Biochemist: What surface does this minibinder cover on the thioredoxin domain of yeast mitochondrial peroxiredoxin PRX1?

The target sequence is: LRINSDAPNFDADTTVGKINFYDYLGDSWGVLFSHPADFTPVCTTEVSAFAKLKPEFDKRNVKLIGLSVEDVESHEKWIQDIKEIAKVKNVGFPIIGDTFRNVAFLYDMVDAEGFKNINDGSLKTVRSVFVIDPKKKIRLIFTYPSTVGRNTSEVLRVIDALQL

The starting binder is: SRMLEIVRKIIQQTRKLRRTVRRLKRVLKSISKRSLREAHRTSKKVERIMGNINLLTLYLIRDIRRAL

This is the structural model for those sequences.
């Protein structure tokens, strides 16, 4: 995927039901972000930070949507932990259960190690962030290895710069 | 070749899927709280393997299209 190319559209199962990505985004900006695994310290911290900052994304007309390859049942259980840690009533955005890896494929969220070792264990996505504008163009991409947590405030800074 | 490597991985996953479905069939021959919990876990394993096969198939289709 390249910056300023069309963001791939898709249908997905999420914690709020089945969605179409473009329909979910509507006329808003979008932030699609992946995490390697539910119920792990770094992932929990990052998703909690997105949940805490949801009002700041709302002010900027940005919709959030998360992803991993675990199913929606796992995400629904994990959301209870996130709500407690973030001290929010609701997480405020859907989390995709990409159990068939369709979105991970479209957005190149599987690294070389994941491909090499696919037979050895549960597949995990990298830590990606895609910033998508209202015309459905990819405007910025962050890709971090599973060991490096992301700075959620940097996503807000980048959006402020892109919206100027 | 990368395409043959993908096919070999699909074959390995398909063999694992067959074994896992056979295990699910055996577990479901009895209906107990314990056997239903095991069936649930085994069914989730089936879903993971199916997801891996789908991903490998998508890679294979893309690689074939790029070679044409």
């Amino acid at each position: 995927l390249r910056i300023n190319s069309d963001a791939p559209n898709f249908d997905a199962d999420t914690t709020v039901g089945k969605i179409n990505f473009y329909d979910y985004l509507g006329d808003s900006w979008g932030v699609l972000f992946s995490h390697p695994a539910d119920f792990t310290p770094v992932c929990t911290t990052e998703v909690s930070a997105f949940a805490k900052l949801k009002p700041e994304f709302d002010k900027r007309n940005v919709k959030l949507i998360g992803l991993s390859v675990e199913d929606v049942e796992s995400h629904e259980k994990w959301i209870q932990d996130i709500k407690e840690i973030a001290k929010v009533k609701n997480v405020g955005f859907p989390i995709i259960g990409d159990t068939f890896r369709n979105v991970a494929f479209l957005y190149d969220m599987v690294d070389a190690e994941g491909f090499k070792n696919i037979n050895d264990g549960s597949l995990k996505t990298v830590r990606s962030v895609f910033v998508i504008d209202p015309k459905k163009k990819i405007r910025l991409i962050f890709t971090y290895p599973s060991t490096v947590g992301r700075n959620t405030s940097e996503v807000l800074r980048v959006i402020d710069a892109l919206q100027l | 070749s990368r395409m043959l490597e993908i096919v070999r991985k699909i074959i390995q996953q398909t063999r694992k899927l067959r074994r896992t479905v056979r295990r699910l069939k055996r577990v479901l021959k009895s209906i107990s709280k314990r056997s239903l919990r095991e069936a649930h876990r085994t069914s989730k394993k089936v879903e993971r393997i199916m997801g891996n096969i789908n991903l490998l198939t998508l890679y294979l289709i893309r690689d074939i299209r790029r070679a044409l």

Structural biologist: It covers a patch of helices and loops bearing the target's aromatic F100, F105 and F115, with acidic D71, E73 and D108 nearby. Binder helix 2 runs across this patch, while helix 1 meets target F115 and the loop around N119. All structures and effects here come from computation, not experiment.

Biochemist: What do E47→Q, L58→M and Y59→K do?

Structural biologist: They are predicted to diminish binding greatly. Originally, binder E47 lies against target T99, L58 against F105, and Y59 against F105 and F115. The variant cannot be placed reliably, but putting a charge beside those rings is a plausible cost.

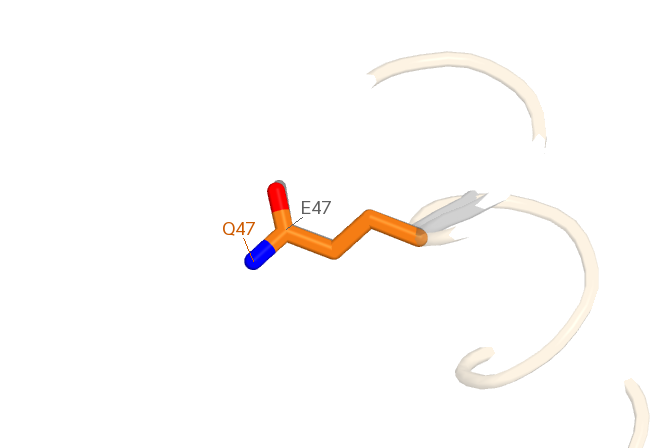
E47→Q, with the old binder overlaid on the new pose and no target residue near enough to draw; close-ups show old side chains gray, new ones orange and target residues blue. The close-ups each come from a single predicted structure, whose polar contacts are dashed; the text counts only contacts that most of the models share.

Biochemist: And H40→K with E47→Q and L58→M?

Structural biologist: This variant is predicted to diminish binding. Binder K40 gains a salt bridge to target E73 but approaches the like-charged K77. Binder Q47 removes a negative charge near target D71, and M58 reaches target N102 as well as F105. Repulsion from K77 may offset these apparent gains.

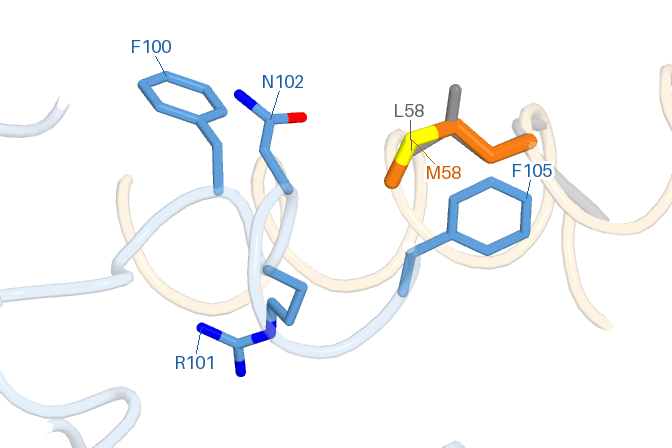
L58→M beside target F100, R101, N102 and F105.

Biochemist: What about K16→I, H40→K and L58→M?

Structural biologist: Predicted binding diminishes. Binder I16 cannot make the lysine's hydrogen bond to the target N119 backbone, and binder Q12 also loses its bond to N119. Binder K40 finds no lasting partner, while M58 again reaches target N102. No substitution can be blamed individually.

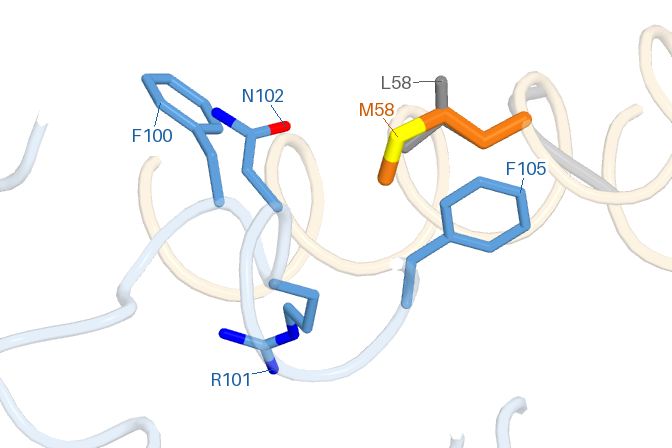
L58→M with target F100, R101, N102 and F105.

Biochemist: How do K9→S, H40→K and G51→N fare?

Structural biologist: They are expected to diminish binding sharply, leaving no dependable pose. Binder K9 normally rests on target F115 and hydrogen-bonds to the K116 backbone, a long reach for serine. Binder G51 grazes target T99, F100 and R101, where a side chain may not fit.

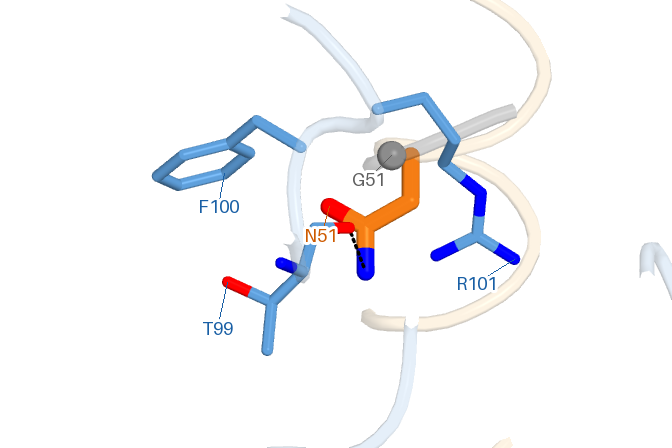
G51→N beside target T99, F100 and R101.

Biochemist: And K44→Q, R48→Y and L58→I?

Structural biologist: These are predicted to diminish binding greatly, so the start remains the running best. Glutamine cannot reproduce binder K44's salt bridges to target D71 and E73. Binder R48 only brushes target R101 and S122, and L58 meets target F105; the model is too uncertain to place their replacements.

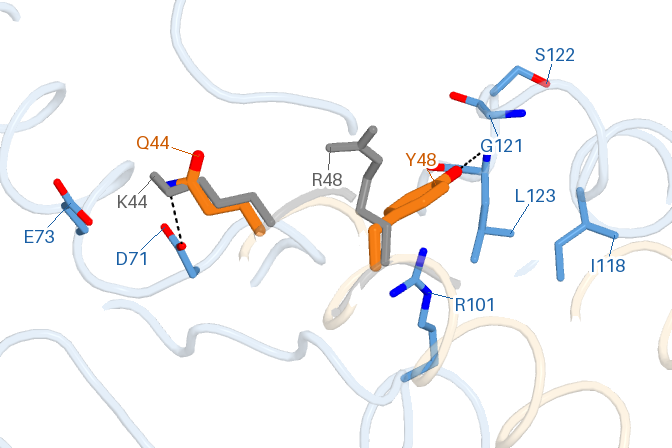
R48→Y and K44→Q with target residues including D71, E73, R101 and S122.

Biochemist: What about Q13→L, K16→I and L58→M?

Structural biologist: This combination is predicted to boost binding and becomes the running best. Binder L13 and I16 give up hydrogen bonds to target N119, though L13 still lies against it. Binder M58 spans target N102 and F105, while binder N52 and L55 gain contacts with target I118. The other two substitutions also appear in a losing variant, which points toward L13 without isolating it.

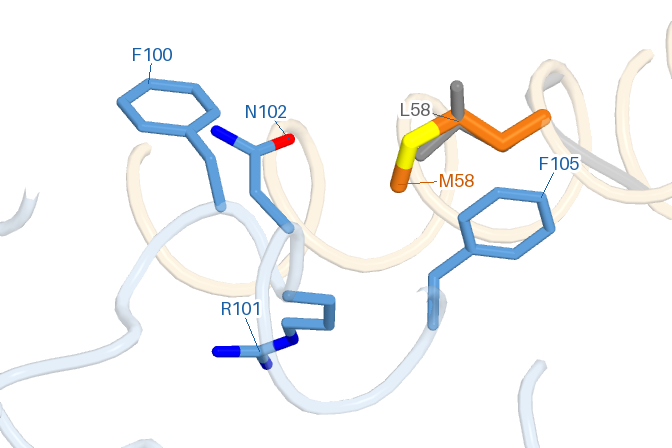
L58→M among target F100, R101, N102 and F105.

Biochemist: From there, what do R2→F, L13→M and R62→V do?

Structural biologist: They diminish modelled binding. Binder F2 keeps the contact with target F115, and M13 extends to target D120. Binder V62 still touches target F105 but forfeits arginine's salt bridge to D108, a likely cost.

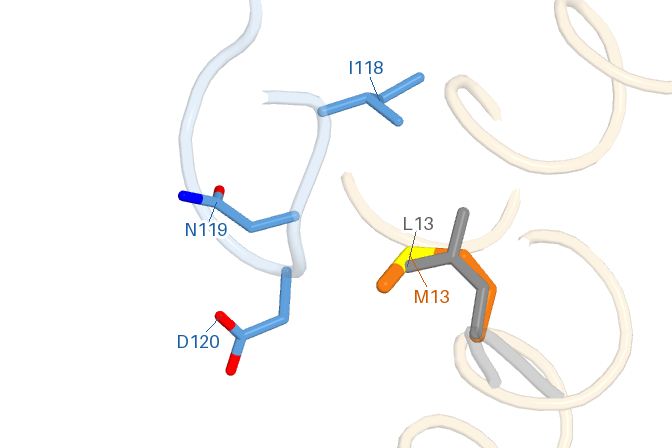
L13→M beside target I118, N119 and D120.

Biochemist: And M50→I alone?

Structural biologist: It is predicted to boost binding slightly and is carried forward. Both side chains sit against target F100, so the contacts do not explain the gain. Perhaps the less flexible isoleucine loses less freedom on settling against the ring.

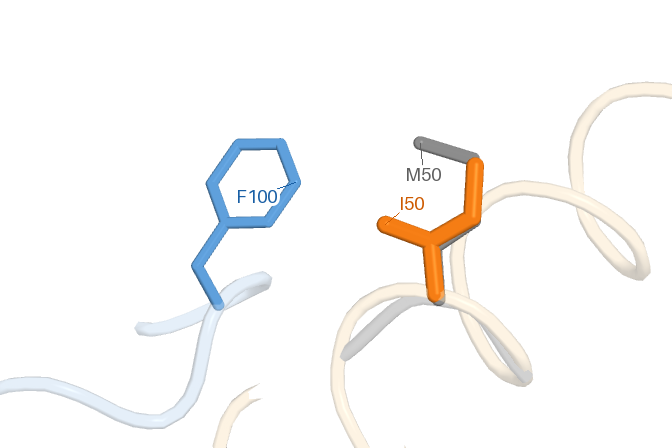
M50→I beside target F100.

Biochemist: What happens with I16→V, I50→M and M58→L?

Structural biologist: Predicted binding is about unchanged, and the running best stays. Binder V16 loses a faint contact with target N119, while the restored M50 and L58 still meet target F100 and F105. Those rings seem to accept more than one aliphatic partner.

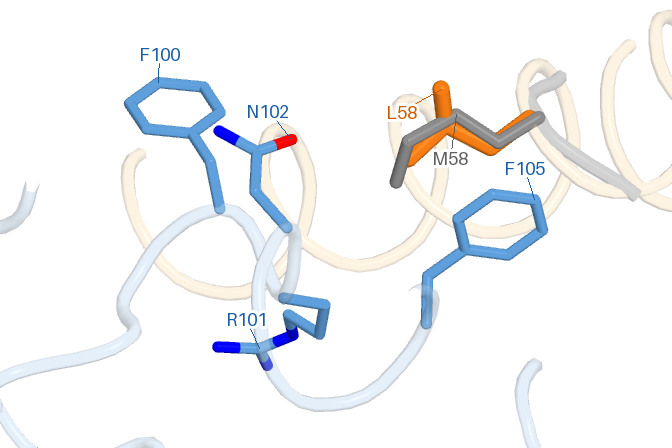
M58→L with target F100, R101, N102 and F105.

Biochemist: And K9→I alone?

Structural biologist: That substitution is predicted to diminish binding greatly. In the running best, binder K9 lies along target F115 and N119 and hydrogen-bonds to N119 and the K116 backbone. Isoleucine merely grazes target I118 and N119, and binder E5 and Q12 lose contacts too. Lysine's long hydrocarbon stem and polar tip apparently help seat helix 1.

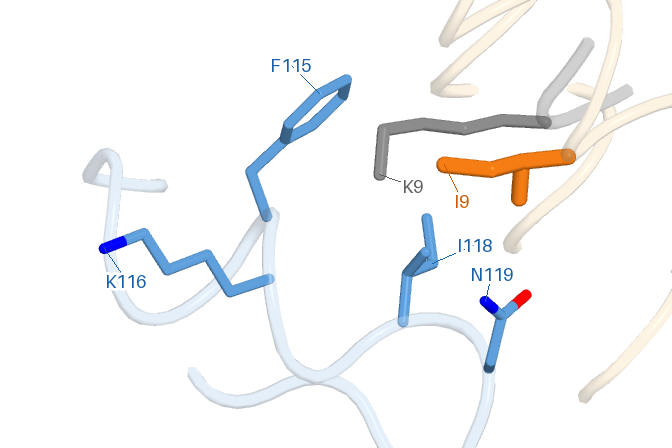
K9→I beside target F115, K116, I118 and N119.

Biochemist: How about E5→I, I50→F and G51→K?

Structural biologist: Binding is predicted to diminish steeply, with no trustworthy placement. Beforehand, binder E5 touches target F115 and I50 touches target F100. Enlarging binder positions 50 and 51 together may crowd the target's F100 loop.

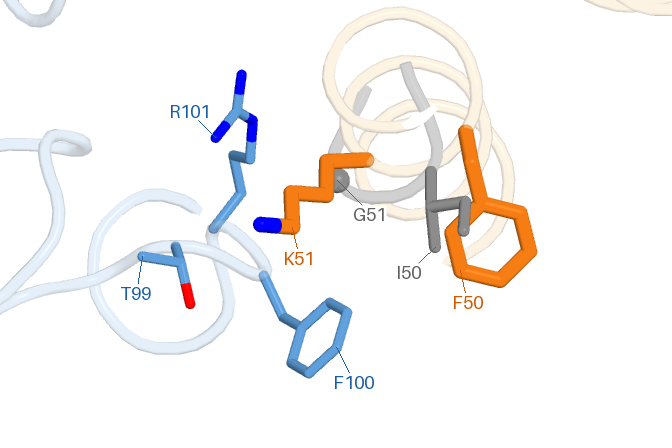
G51→K and I50→F with target T99, F100 and R101.

Biochemist: What do I16→L, R48→V and Y59→L give?

Structural biologist: They are predicted to diminish binding. Binder L16 has no stable partner, and V48 gains contact with target G121. Binder L59 keeps target F105 but loses F115, suggesting that leucine cannot bridge the rings as an aromatic side chain does. Binder K9 also shifts its hydrogen bonding to the target F115 backbone.

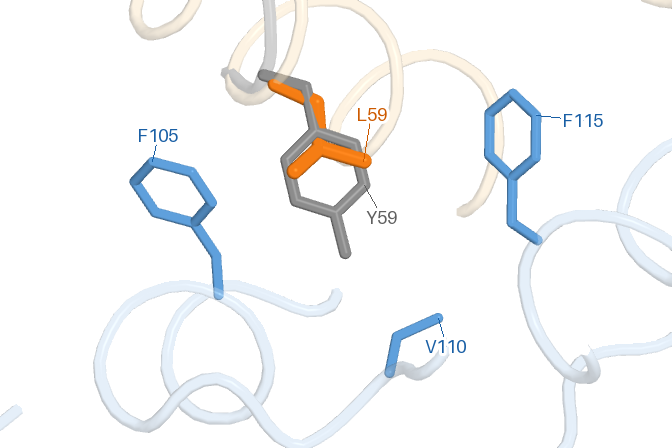
Y59→L beside target F105, V110 and F115.

Biochemist: And G51→L, N54→Y and R62→K?

Structural biologist: Computed binding diminishes greatly, and the new contacts are uncertain. Binder N54 normally hydrogen-bonds to target N102 and the F100 backbone, which bulky tyrosine may prevent. Leucine could crowd the same loop, and lysine may not reproduce binder R62's fit against target F105 and D108.

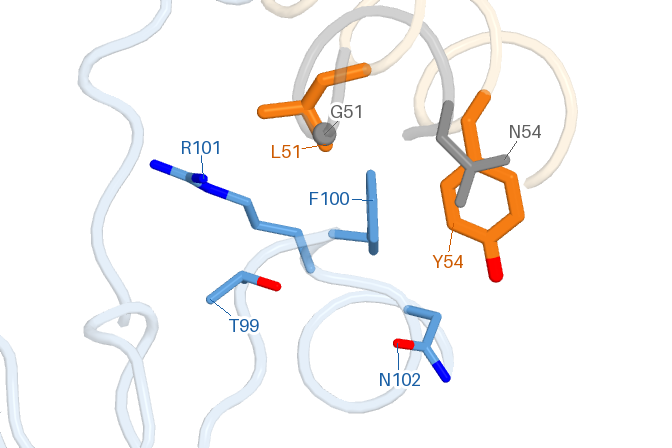
G51→L and N54→Y with target T99, F100, R101 and N102.

Biochemist: What about E47→K, N52→W and L56→Y?

Structural biologist: They are predicted to diminish binding severely, without a credible pose. Lysine might suit nearby target D71. However, binder N52 normally bonds to target R101 and touches I118, and binder L56 rests on target F115 and I118. Large rings may not fit there.

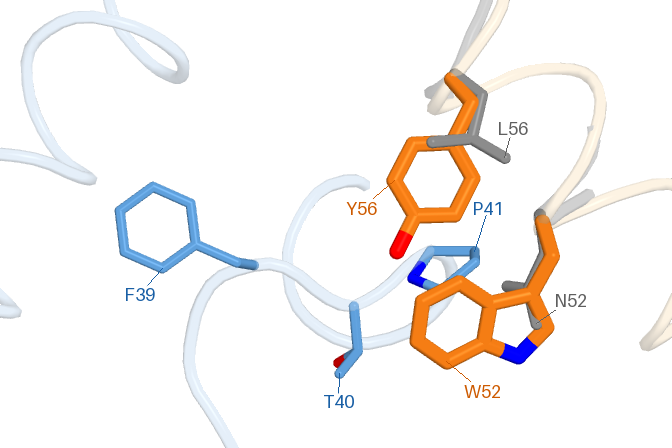
N52→W and L56→Y, with the old binder overlaid on the new pose, near target F39, T40 and P41.

Biochemist: How do K44→H, E47→L and R62→L fare?

Structural biologist: Expected binding diminishes greatly. Binder H44 loses the salt bridges to target D71 and E73, and L62 loses the one to target D108 while keeping F105. Binder L47 scarcely reaches target T99. Losing charge pairs at both ends of the helix 2 contact probably outweighs any relief from removing E47.

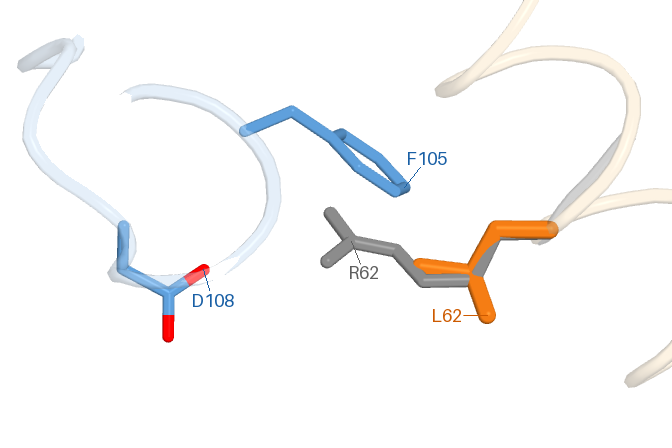
R62→L beside target F105 and D108.

Biochemist: And Q12→N, T42→L and E47→Q?

Structural biologist: Predicted binding holds roughly level, so the variant is not kept. The shorter binder N12 loses its hydrogen bond to target N119, while binder L13 and I16 gain contact with target D120. Binder position 42 stays off the interface. Binder Q47 keeps target T99, and removing its charge brings no evident benefit in this combination.

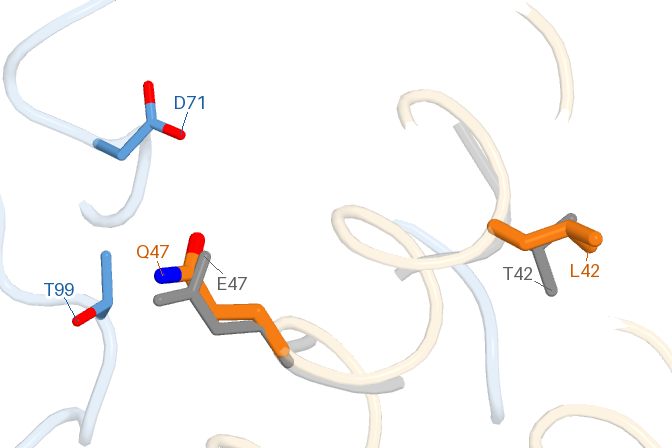
E47→Q and T42→L with target D71 and T99.

Biochemist: What about Q12→N, V21→I and Y59→F?

Structural biologist: These are predicted to boost binding slightly, giving a new running best. Binder F59 bridges target F105 and F115 without tyrosine's hydroxyl, while N12 and I21 make no persistent contact. Helix 1 contacts shift as in the previous variant: binder R2 replaces E5 and K9 on target F115, and binder L13 and I16 reach target D120. The more hydrophobic ring may help, but its effect is not isolated.

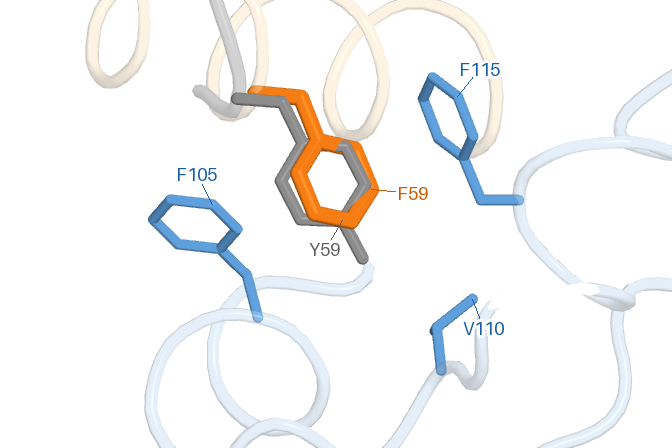
Y59→F beside target F105, V110 and F115.

Biochemist: And E47→I, M58→L and F59→Y?

Structural biologist: Together they are predicted to diminish binding. Binder I47 only skims target T99, L58 loses target N102, and Y59 keeps both aromatic partners. Binder L55 also loses target I118, so looser packing is a reasonable explanation.

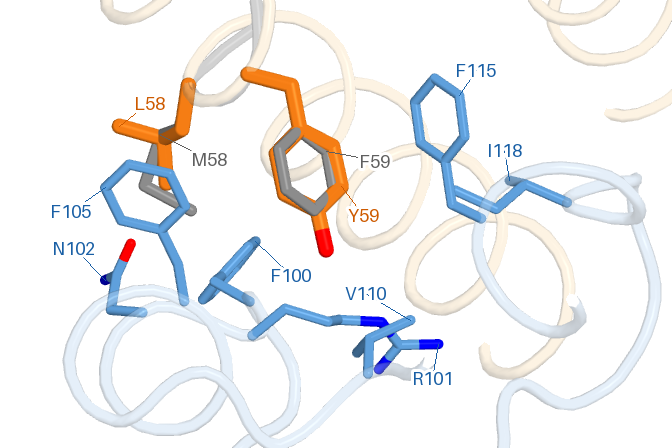
F59→Y and M58→L with target residues including N102, F105, F115 and I118.

Biochemist: Which design is best overall?

Structural biologist: The one carrying Q12→N, Q13→L, K16→I, V21→I, M50→I, L58→M and Y59→F. Together these are predicted to boost binding greatly over the start, with moderate confidence in the modelled interface.

Its sequence is: SRMLEIVRKIINLTRILRRTIRRLKRVLKSISKRSLREAHRTSKKVERIIGNINLLTMFLIRDIRRAL

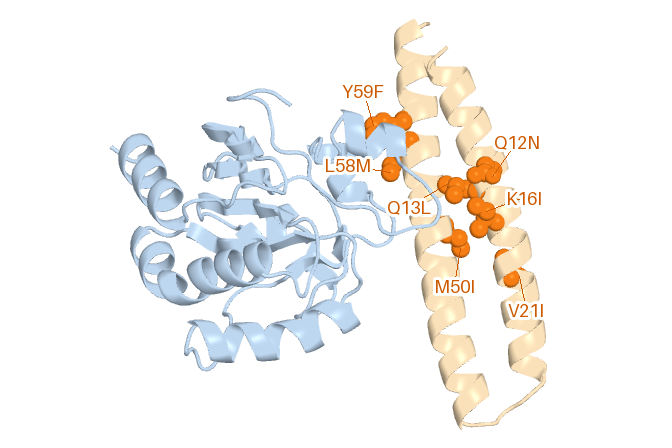
The final complex, with the target pale blue, the binder pale orange and side chains that differ from the start as orange spheres.

Biochemist: So what does this target want from a binder?

Structural biologist: The predictions favor a hydrophobic face on helix 2. That means aliphatic side chains at binder positions 50 and 58 against target F100 and F105, leucines at 55 and 56 against target I118, and an aromatic ring at 59 bridging target F105 and F115. Around it, they favor keeping binder N52 and N54 for hydrogen bonds, K44 for target D71 and E73, and R62 for target D108. On helix 1, they favor K9 reaching the target K116 backbone, with nonpolar residues at 13 and 16 beside target N119 and D120.

The clearest substitution to avoid is K9→I, which diminishes predicted binding on its own. Adding a side chain at binder G51, putting large rings at 52, 54 or 56, removing the ring at 59 and giving up the salt bridges also look unfavorable, though that evidence comes from combined substitutions.